Scientist: The target is HolC, the chi subunit of DNA polymerase III from Chromatiaceae, and the binder is a nanobody.

Target sequence: MIRVDFYLLTGQACEYFACRLTEKAYNLGQKIYIQTEDQRQAQVINDLLWTFRQGSFIPHSLVGTQEIIQPPVLIGYEYKFEIEMNLLINLSSKIPEFCSNFQRVVEIVDQNEHKRQLGREHYRYYRNQGYLLETHQIEPS

Starting nanobody: QVQLVESGGGLVQAGGSLRLSCAASGFTGGRRIYYWYRQAPGKEREWVAAIYNRNDYTEYADSVKGRFTISRDNAKNTVYLQMNSLKPEDTAVYYCYVLTRGEYWGQGTQVTVSA

Computed backbone of the complex, before any changes:
């Protein structure tokens, strides 16, 4: 049974929230895929994971980077993903139809009305799949 | 010491333009995502625009797309917000916010758009 959590942000940067959530999941031993809107945002997330908090060390890479050992955190923007992992964090406007490869899906929705509308469309999609849905209102700071 | 100094705010008539600046100093790392936020009296602070200093990443709130342009000058560690076609609804205190090794806020600059 896939669980889907929607985080509705007010005044908080979605990139920072995604990094903090990734750290929490990584510290619990989970493997995480972060889906971004495009290559530019993927690079932002990839860079921020090294620097967003002093003392943080989360092994990660962009999808398609040659690695001998695949890290527990991957970042990508393409509309396909075949690796089985624990947590999908979706920052993109597209419905990640590959979400069946995950135990948990997180949708991060900022206060833009257009993105809120897309979030409602994603919510209907997941509900129609029969997934367990929960919505969280996140206050600033 | 880290400092963010906003400037360029003021009073302008509807339909006019302003350019805000955020000068950043005291940062030791080179990777920074800059945001402009704004807060009108009695309202929650809202995100306006974002720019990453290391690639072409930019993004805008729906309410400002096509009217506002965020840009940067890395040599000066400065980010700009060009605000065109201003409306009374754009009246707010505008804040520079930087995400890097922590979160940093500027003091804000007032923008007032008269009818």
């Amino acid at each position: 049974m896939i669980r889907v959590d929607f985080y509705l942000l007010t005044g908080q940067a979605c990139e920072y929230f995604a990094c903090r959530l990734t750290e929490k999941a990584y510290n619990l031993g989970q493997k995480i895929y972060i889906q971004t809107e495009d290559q530019r945002q993927a690079q932002v997330i990839n860079d921020l994971l090294w620097t967003f908090r002093q003392g943080s060390f989360i092994p990660h890479s962009l999808v398609g980077t040659q690695e001998i050992i695949q890290p527990p955190v991957l970042i990508g923007y393409e509309y396909k993903f075949e690796i089985e992992m624990n947590l999908l964090i979706n920052l993109s406007s597209k419905i990640p139809e590959f979400c069946s490869n995950f135990q948990r899906v997180v949708e991060i929705v900022d206060q833009n009305e257009h993105k809120r509308q897309l979030g409602r469309e994603h919510y209907r999609y997941y509900r129609n799949q029969g997934y367990l849905l929960e919505t969280h209102q996140i206050e600033p700071s | 010491q880290v400092q963010l100094v906003e400037s360029g705010g003021g009073l302008v008539q509807a339909g006019g333009s302003l350019r805000l600046s955020c000068a950043a100093s005291g940062f030791t790392g080179g990777r920074r995502i800059y945001y402009w936020y704004r807060q009108a009296p009695g309202k929650e602070r809202e995100w306006v625009a974002a720019i990453y200093n290391r690639n072409d990443y930019t993004e805008y709130a729906d309410s400002v797309k096509g009217r506002f342009t965020i840009s940067r000058d890395n040599a000066k560690n400065t980010v700009y917000l060009q605000m065109n076609s201003l409306k009374p609804e754009d009246t707010a205190v505008y804040y520079c916010y930087v995400l890097t090794r922590g979160e940093y806020w500027g003091q804000g600059t007032q923008v007032t758009v008269s009818a």

Where is the site?

Colleague: It spans HolC's helical residues Glu15, Tyr16, Arg40, Val44, Asp47, Leu48 and Phe52, with loops around Ala13 and Asn112. Numbering is sequential along each chain, not by an antibody scheme. All structures and effects on binding here come from computation, not experiment.

Scientist: Each candidate mutates the incumbent, the best nanobody so far. What about Asn55→Asp + Tyr57→Leu in CDR2?

Colleague: The calculation strongly disfavors it, with no reliable binding pose. Asn55 hydrogen-bonds to HolC's Arg40 backbone, while Tyr57 hydrogen-bonds to its Glu15 and rests against Arg40, Gln41 and Val44. Leucine lacks that hydroxyl, but either mutation could be responsible.

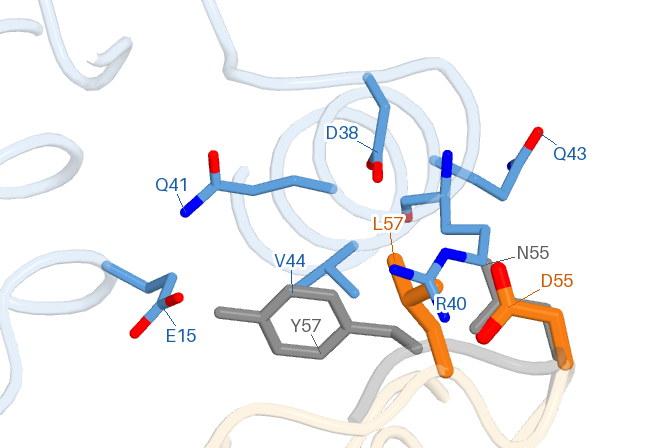
Asn55→Asp + Tyr57→Leu overlaid on the earlier pose near Glu15, Arg40 and Val44, with old side chains gray, new ones orange and target residues blue. Dashes in these pictures mark polar contacts in a single prediction; a bond that most other predictions lack is treated as absent in the text.

Scientist: And Tyr52→Trp, also in CDR2?

Colleague: It is heavily disfavored. Tyr52 lies against HolC's Val44 and Asp47 and hydrogen-bonds to the latter. Tryptophan yields no dependable pose, perhaps because it cannot reproduce the hydroxyl's bond.

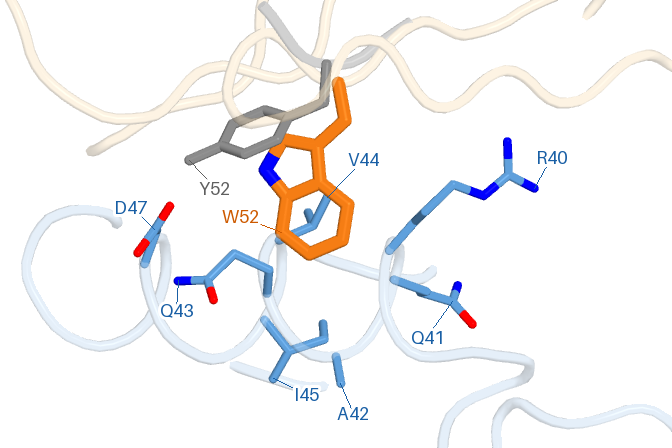
Tyr52→Trp overlaid on the earlier pose near target Val44 and Asp47.

Scientist: How does Gly30→Ser + Thr58→Ile fare?

Colleague: The pair is favored and becomes the incumbent, though the contacts don't explain why. CDR1 position 30 has no stable contact before or after, CDR2 position 58 only grazes HolC's Arg40 either way, and the nanobody's Glu59 loses its salt bridge to Lys115.

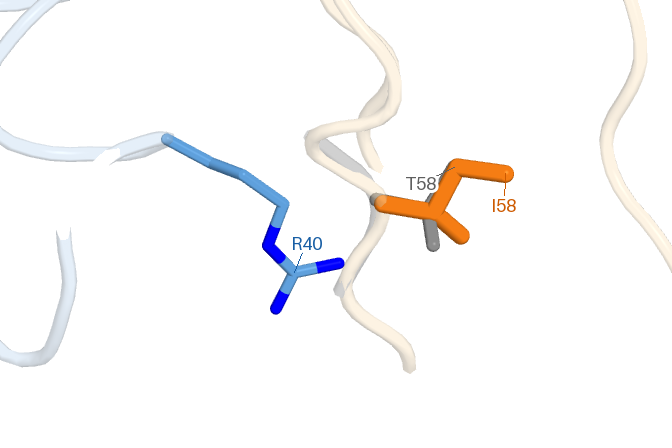
Thr58→Ile beside target Arg40.

Scientist: What does Tyr35→Leu do in CDR1?

Colleague: The calculation goes sharply against it. Tyr35 covers HolC's Ala13 and hydrogen-bonds to its Glu15. Leucine, shorter and unable to make that bond, leaves the pose uncertain.

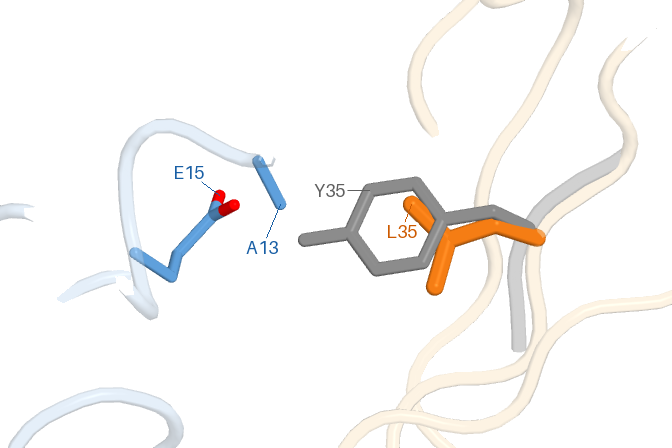
Tyr35→Leu overlaid on the earlier pose near target Ala13 and Glu15.

Scientist: And Asp56→Arg in CDR2?

Colleague: That is strongly disfavored, and no credible pose emerges. Asp56 hydrogen-bonds through its backbone to HolC's Arg40. Placing a positive charge near that arginine may be unwelcome.

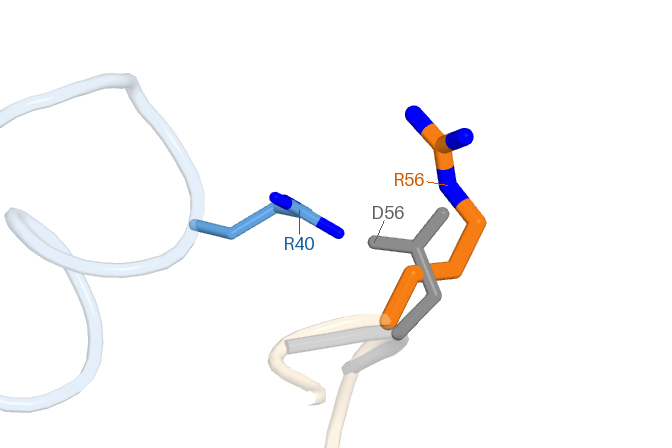
Asp56→Arg overlaid on the earlier pose near target Arg40.

Scientist: What about Tyr35→Arg + Tyr57→Gln?

Colleague: It is disfavored by a wide margin, without a trustworthy pose. Both tyrosines hydrogen-bond to HolC's Glu15. The replacements could donate hydrogen bonds too, so ring shape may matter, though their effects can't be separated.

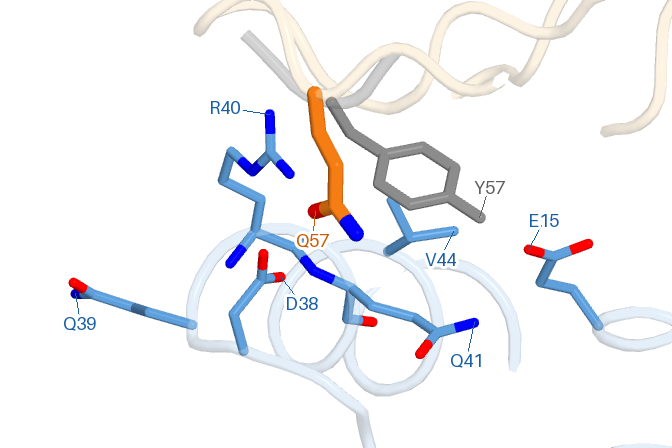
Tyr57→Gln overlaid on the earlier pose near target Glu15, Arg40, Gln41 and Val44.

Scientist: How about Tyr97→Asn in CDR3?

Colleague: The calculation disfavors it. Tyr97 just brushes HolC's Ala13, and asparagine makes no lasting contact. The nanobody's Glu103 also comes off the target's Tyr16, suggesting that the ring helps position CDR3.

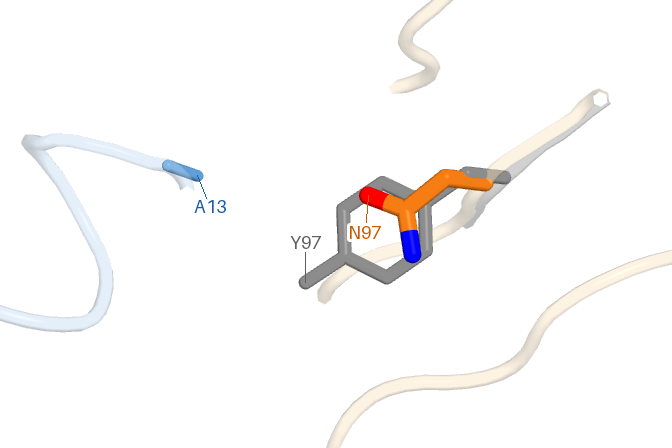
Tyr97→Asn beside target Ala13.

Scientist: And Gly29→His + Ile33→Leu in CDR1?

Colleague: Together they are strongly disfavored, with no reliable pose. Gly29 has no consistent target contact, and Ile33 only skims HolC's Glu15 and Val44, so the contacts offer little explanation.

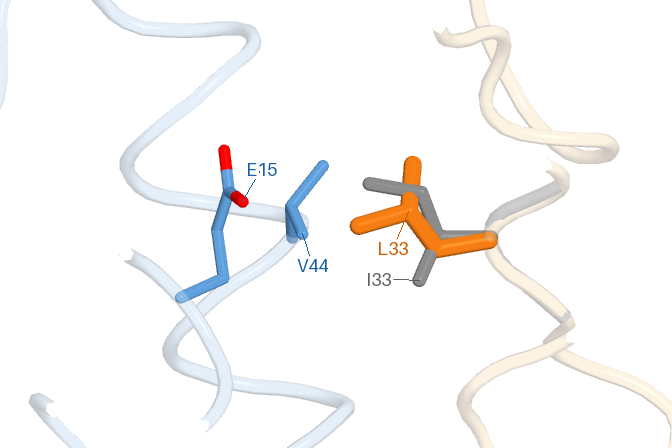
Ile33→Leu overlaid on the earlier pose near target Glu15 and Val44.

Scientist: What happens with Arg31→Met in the same loop?

Colleague: This candidate is favored and carried forward. Arginine forms a salt bridge with HolC's Asp47; methionine gives that up but lies against both Asp47 and Leu48. The nanobody's Ile33 also settles onto Val44, and its Glu59 regains Lys115. Nonpolar packing plausibly outweighs the lost charge pair.

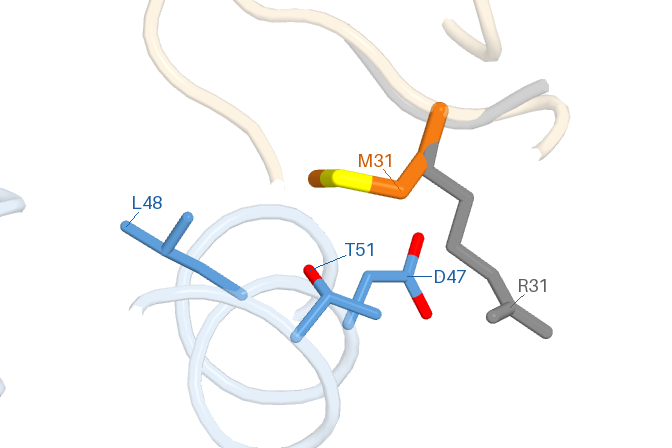
Arg31→Met beside target Asp47, Leu48 and Thr51.

Scientist: And Leu99→Tyr in CDR3?

Colleague: The calculation heavily disfavors it. Leu99 nestles against HolC's Tyr16 and Leu48. Tyrosine gives no convincing pose, possibly because its rigid ring fits that space poorly.

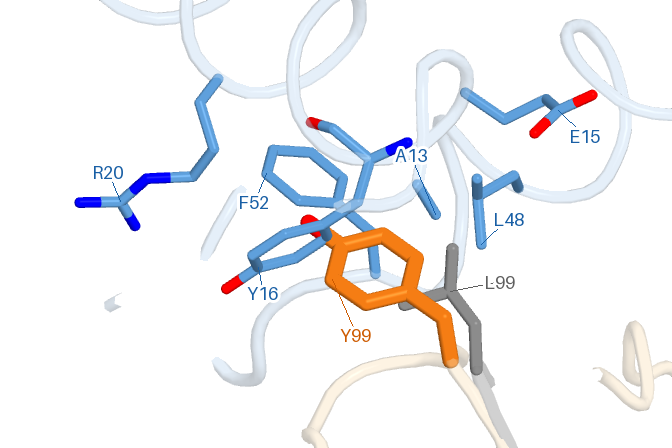
Leu99→Tyr overlaid on the earlier pose near target Tyr16, Leu48 and Phe52.

Scientist: What about Ile33→Leu alone?

Colleague: It is strongly favored and becomes the incumbent. Isoleucine sits against HolC's Val44 and Leu48, whereas leucine leans on Glu15. The nanobody's Arg54 gains a salt bridge to Asp47, its Tyr37 bonds to the Gly11 backbone, and its Trp47 moves from Asn112 to Asp110. Its Glu44 leaves Thr10, and its Glu59 loses Lys115. The different branching seems to reseat the interface. The earlier paired result may reflect His29, or the Arg31 then present.

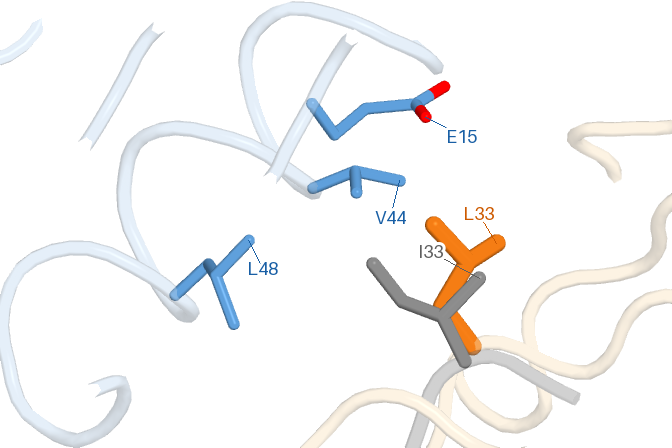
Ile33→Leu beside target Glu15, Val44 and Leu48.

Scientist: How does Tyr97→Leu + Gly102→Lys do in CDR3?

Colleague: It is sharply disfavored, leaving no dependable pose. Tyr97 now rests on HolC's Ala13, and Gly102 hydrogen-bonds backbone to backbone with its Phe52. Losing the ring or glycine's flexibility could each be costly.

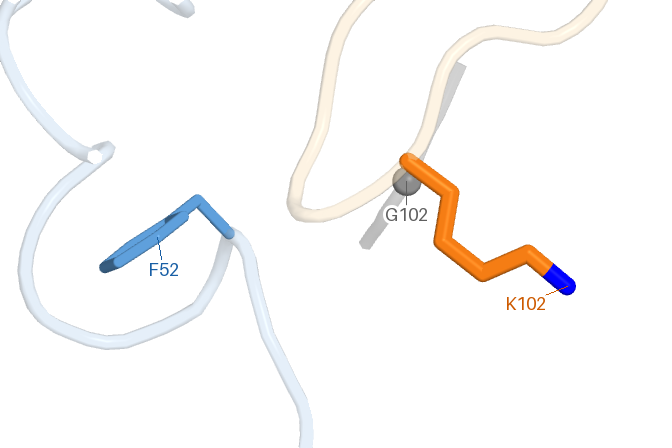
Gly102→Lys overlaid on the earlier pose near target Phe52.

Scientist: And Leu33→Arg + Tyr35→Asn?

Colleague: The calculation strongly disfavors this pair and finds no credible pose. Both original residues contact HolC's Glu15. Arginine might seem a natural partner for that acid, but the candidate sacrifices leucine's packing along with tyrosine's reach, so neither can be singled out.

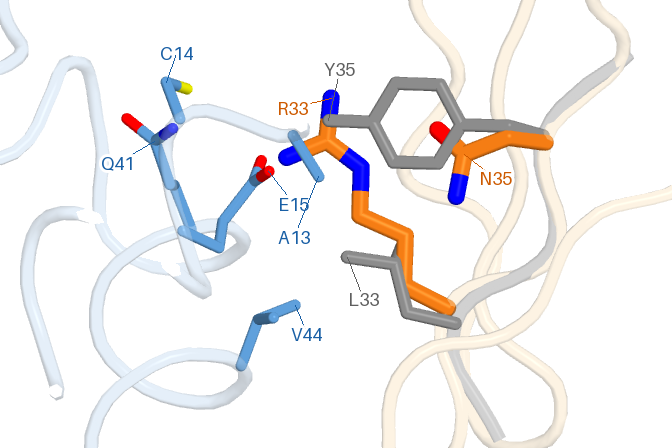
Leu33→Arg + Tyr35→Asn overlaid on the earlier pose near target Ala13, Glu15 and Val44.

Scientist: What about Tyr52→Phe?

Colleague: It is heavily disfavored, and the pose becomes uncertain. Phenylalanine keeps the ring that meets HolC's Val44 but lacks the hydroxyl that bonds to its Asp47. Taken with the tryptophan result, this suggests the precisely placed hydroxyl matters.

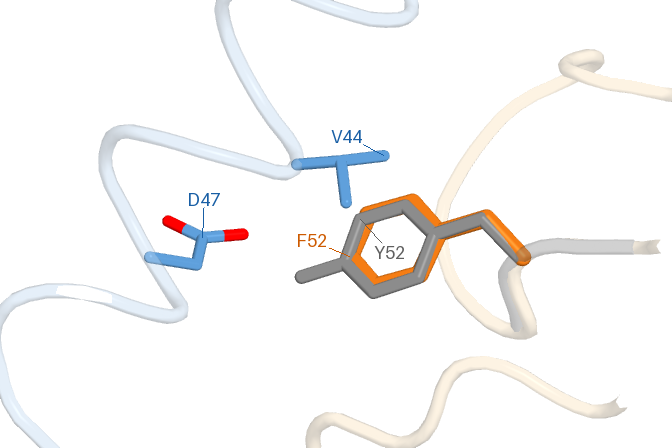
Tyr52→Phe overlaid on the earlier pose near target Val44 and Asp47.

Scientist: And Asp56→His?

Colleague: The calculation strongly disfavors it. The backbone hydrogen bond to HolC's Arg40 survives, so the contacts don't account for the drop. Histidine and arginine both remove a small acidic side chain, which may complement Arg40 or shape the loop.

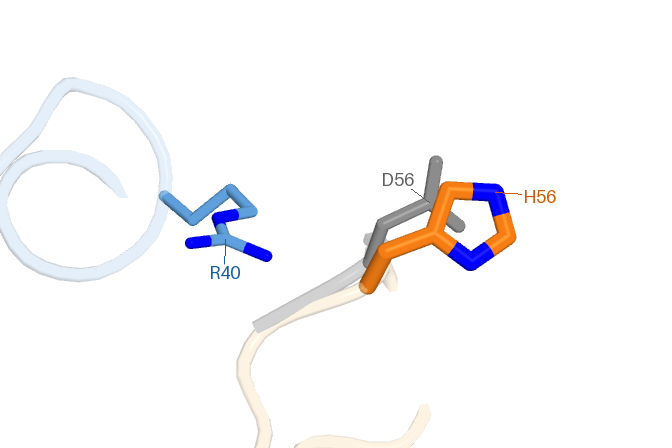
Asp56→His beside target Arg40.

Scientist: How about Arg54→Asp + Ile58→Thr in CDR2?

Colleague: That candidate is disfavored. The salt bridge to HolC's Asp47 gives way to neighboring negative charges, while position 58 still only grazes Arg40. The nanobody's Tyr57 loses a hydrogen bond to Gln41 and its Asp62 leaves Asn112, although Glu59 recovers Lys115. Repulsion is a likely cause, but the threonine may contribute.

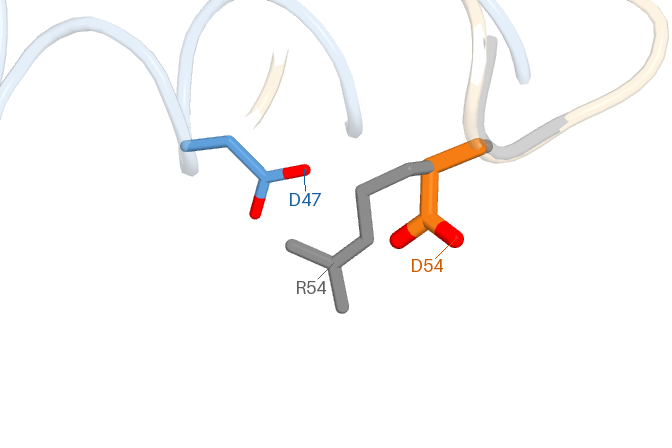
Arg54→Asp beside target Asp47.

Scientist: And Leu99→Phe?

Colleague: It is disfavored by a large margin, with no trustworthy pose. Leu99 now fits among HolC's Glu15, Tyr16 and Leu48. Since tyrosine fares similarly, the trouble is probably the ring's size or shape.

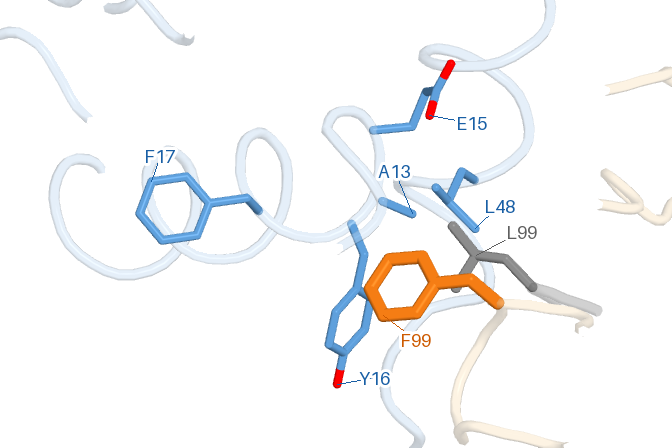
Leu99→Phe overlaid on the earlier pose near target Glu15, Tyr16 and Leu48.

Scientist: Which design comes out best overall?

Colleague: The one carrying Gly30→Ser + Arg31→Met + Ile33→Leu + Thr58→Ile. The calculation strongly favors it over the start and predicts its interface with confidence.

Its sequence is: QVQLVESGGGLVQAGGSLRLSCAASGFTGSMRLYYWYRQAPGKEREWVAAIYNRNDYIEYADSVKGRFTISRDNAKNTVYLQMNSLKPEDTAVYYCYVLTRGEYWGQGTQVTVSA

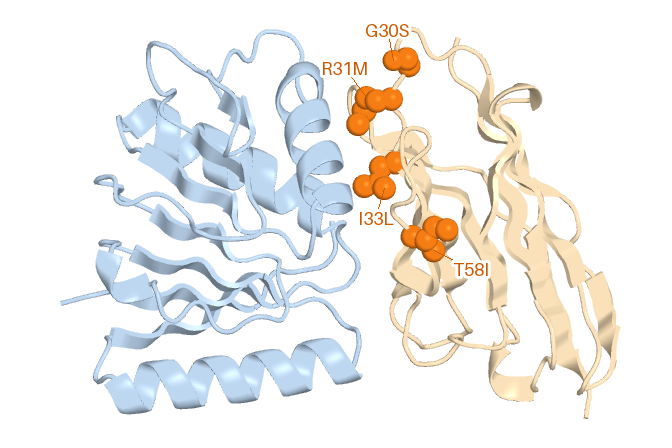
The whole final complex, with the target pale blue, the nanobody pale orange and side chains that differ from the start as orange spheres.

Scientist: So what does this target want from a binder?

Colleague: The predictions favor tyrosines that combine packing with hydrogen bonds to HolC's acids: nanobody Tyr35 and Tyr57 toward Glu15, and Tyr52 toward Asp47, though Tyr57 is tested only in paired mutations. Beside them they favor nonpolar, nonaromatic side chains: Met31 against the target's Leu48, Leu33 against Glu15, and Leu99 against Tyr16 and Leu48.

They also support keeping the nanobody's Asp56 near Arg40 and its Tyr97 over Ala13. With less certainty, they favor its Arg54 facing Asp47, and Asn55 and Gly102 bonding to the target's backbone.

The changes to avoid, by these predictions, are replacing those tyrosines, even with another aromatic at 52, putting a ring at 99 or arginine or histidine at 56, and probably pointing an acid at HolC's Asp47.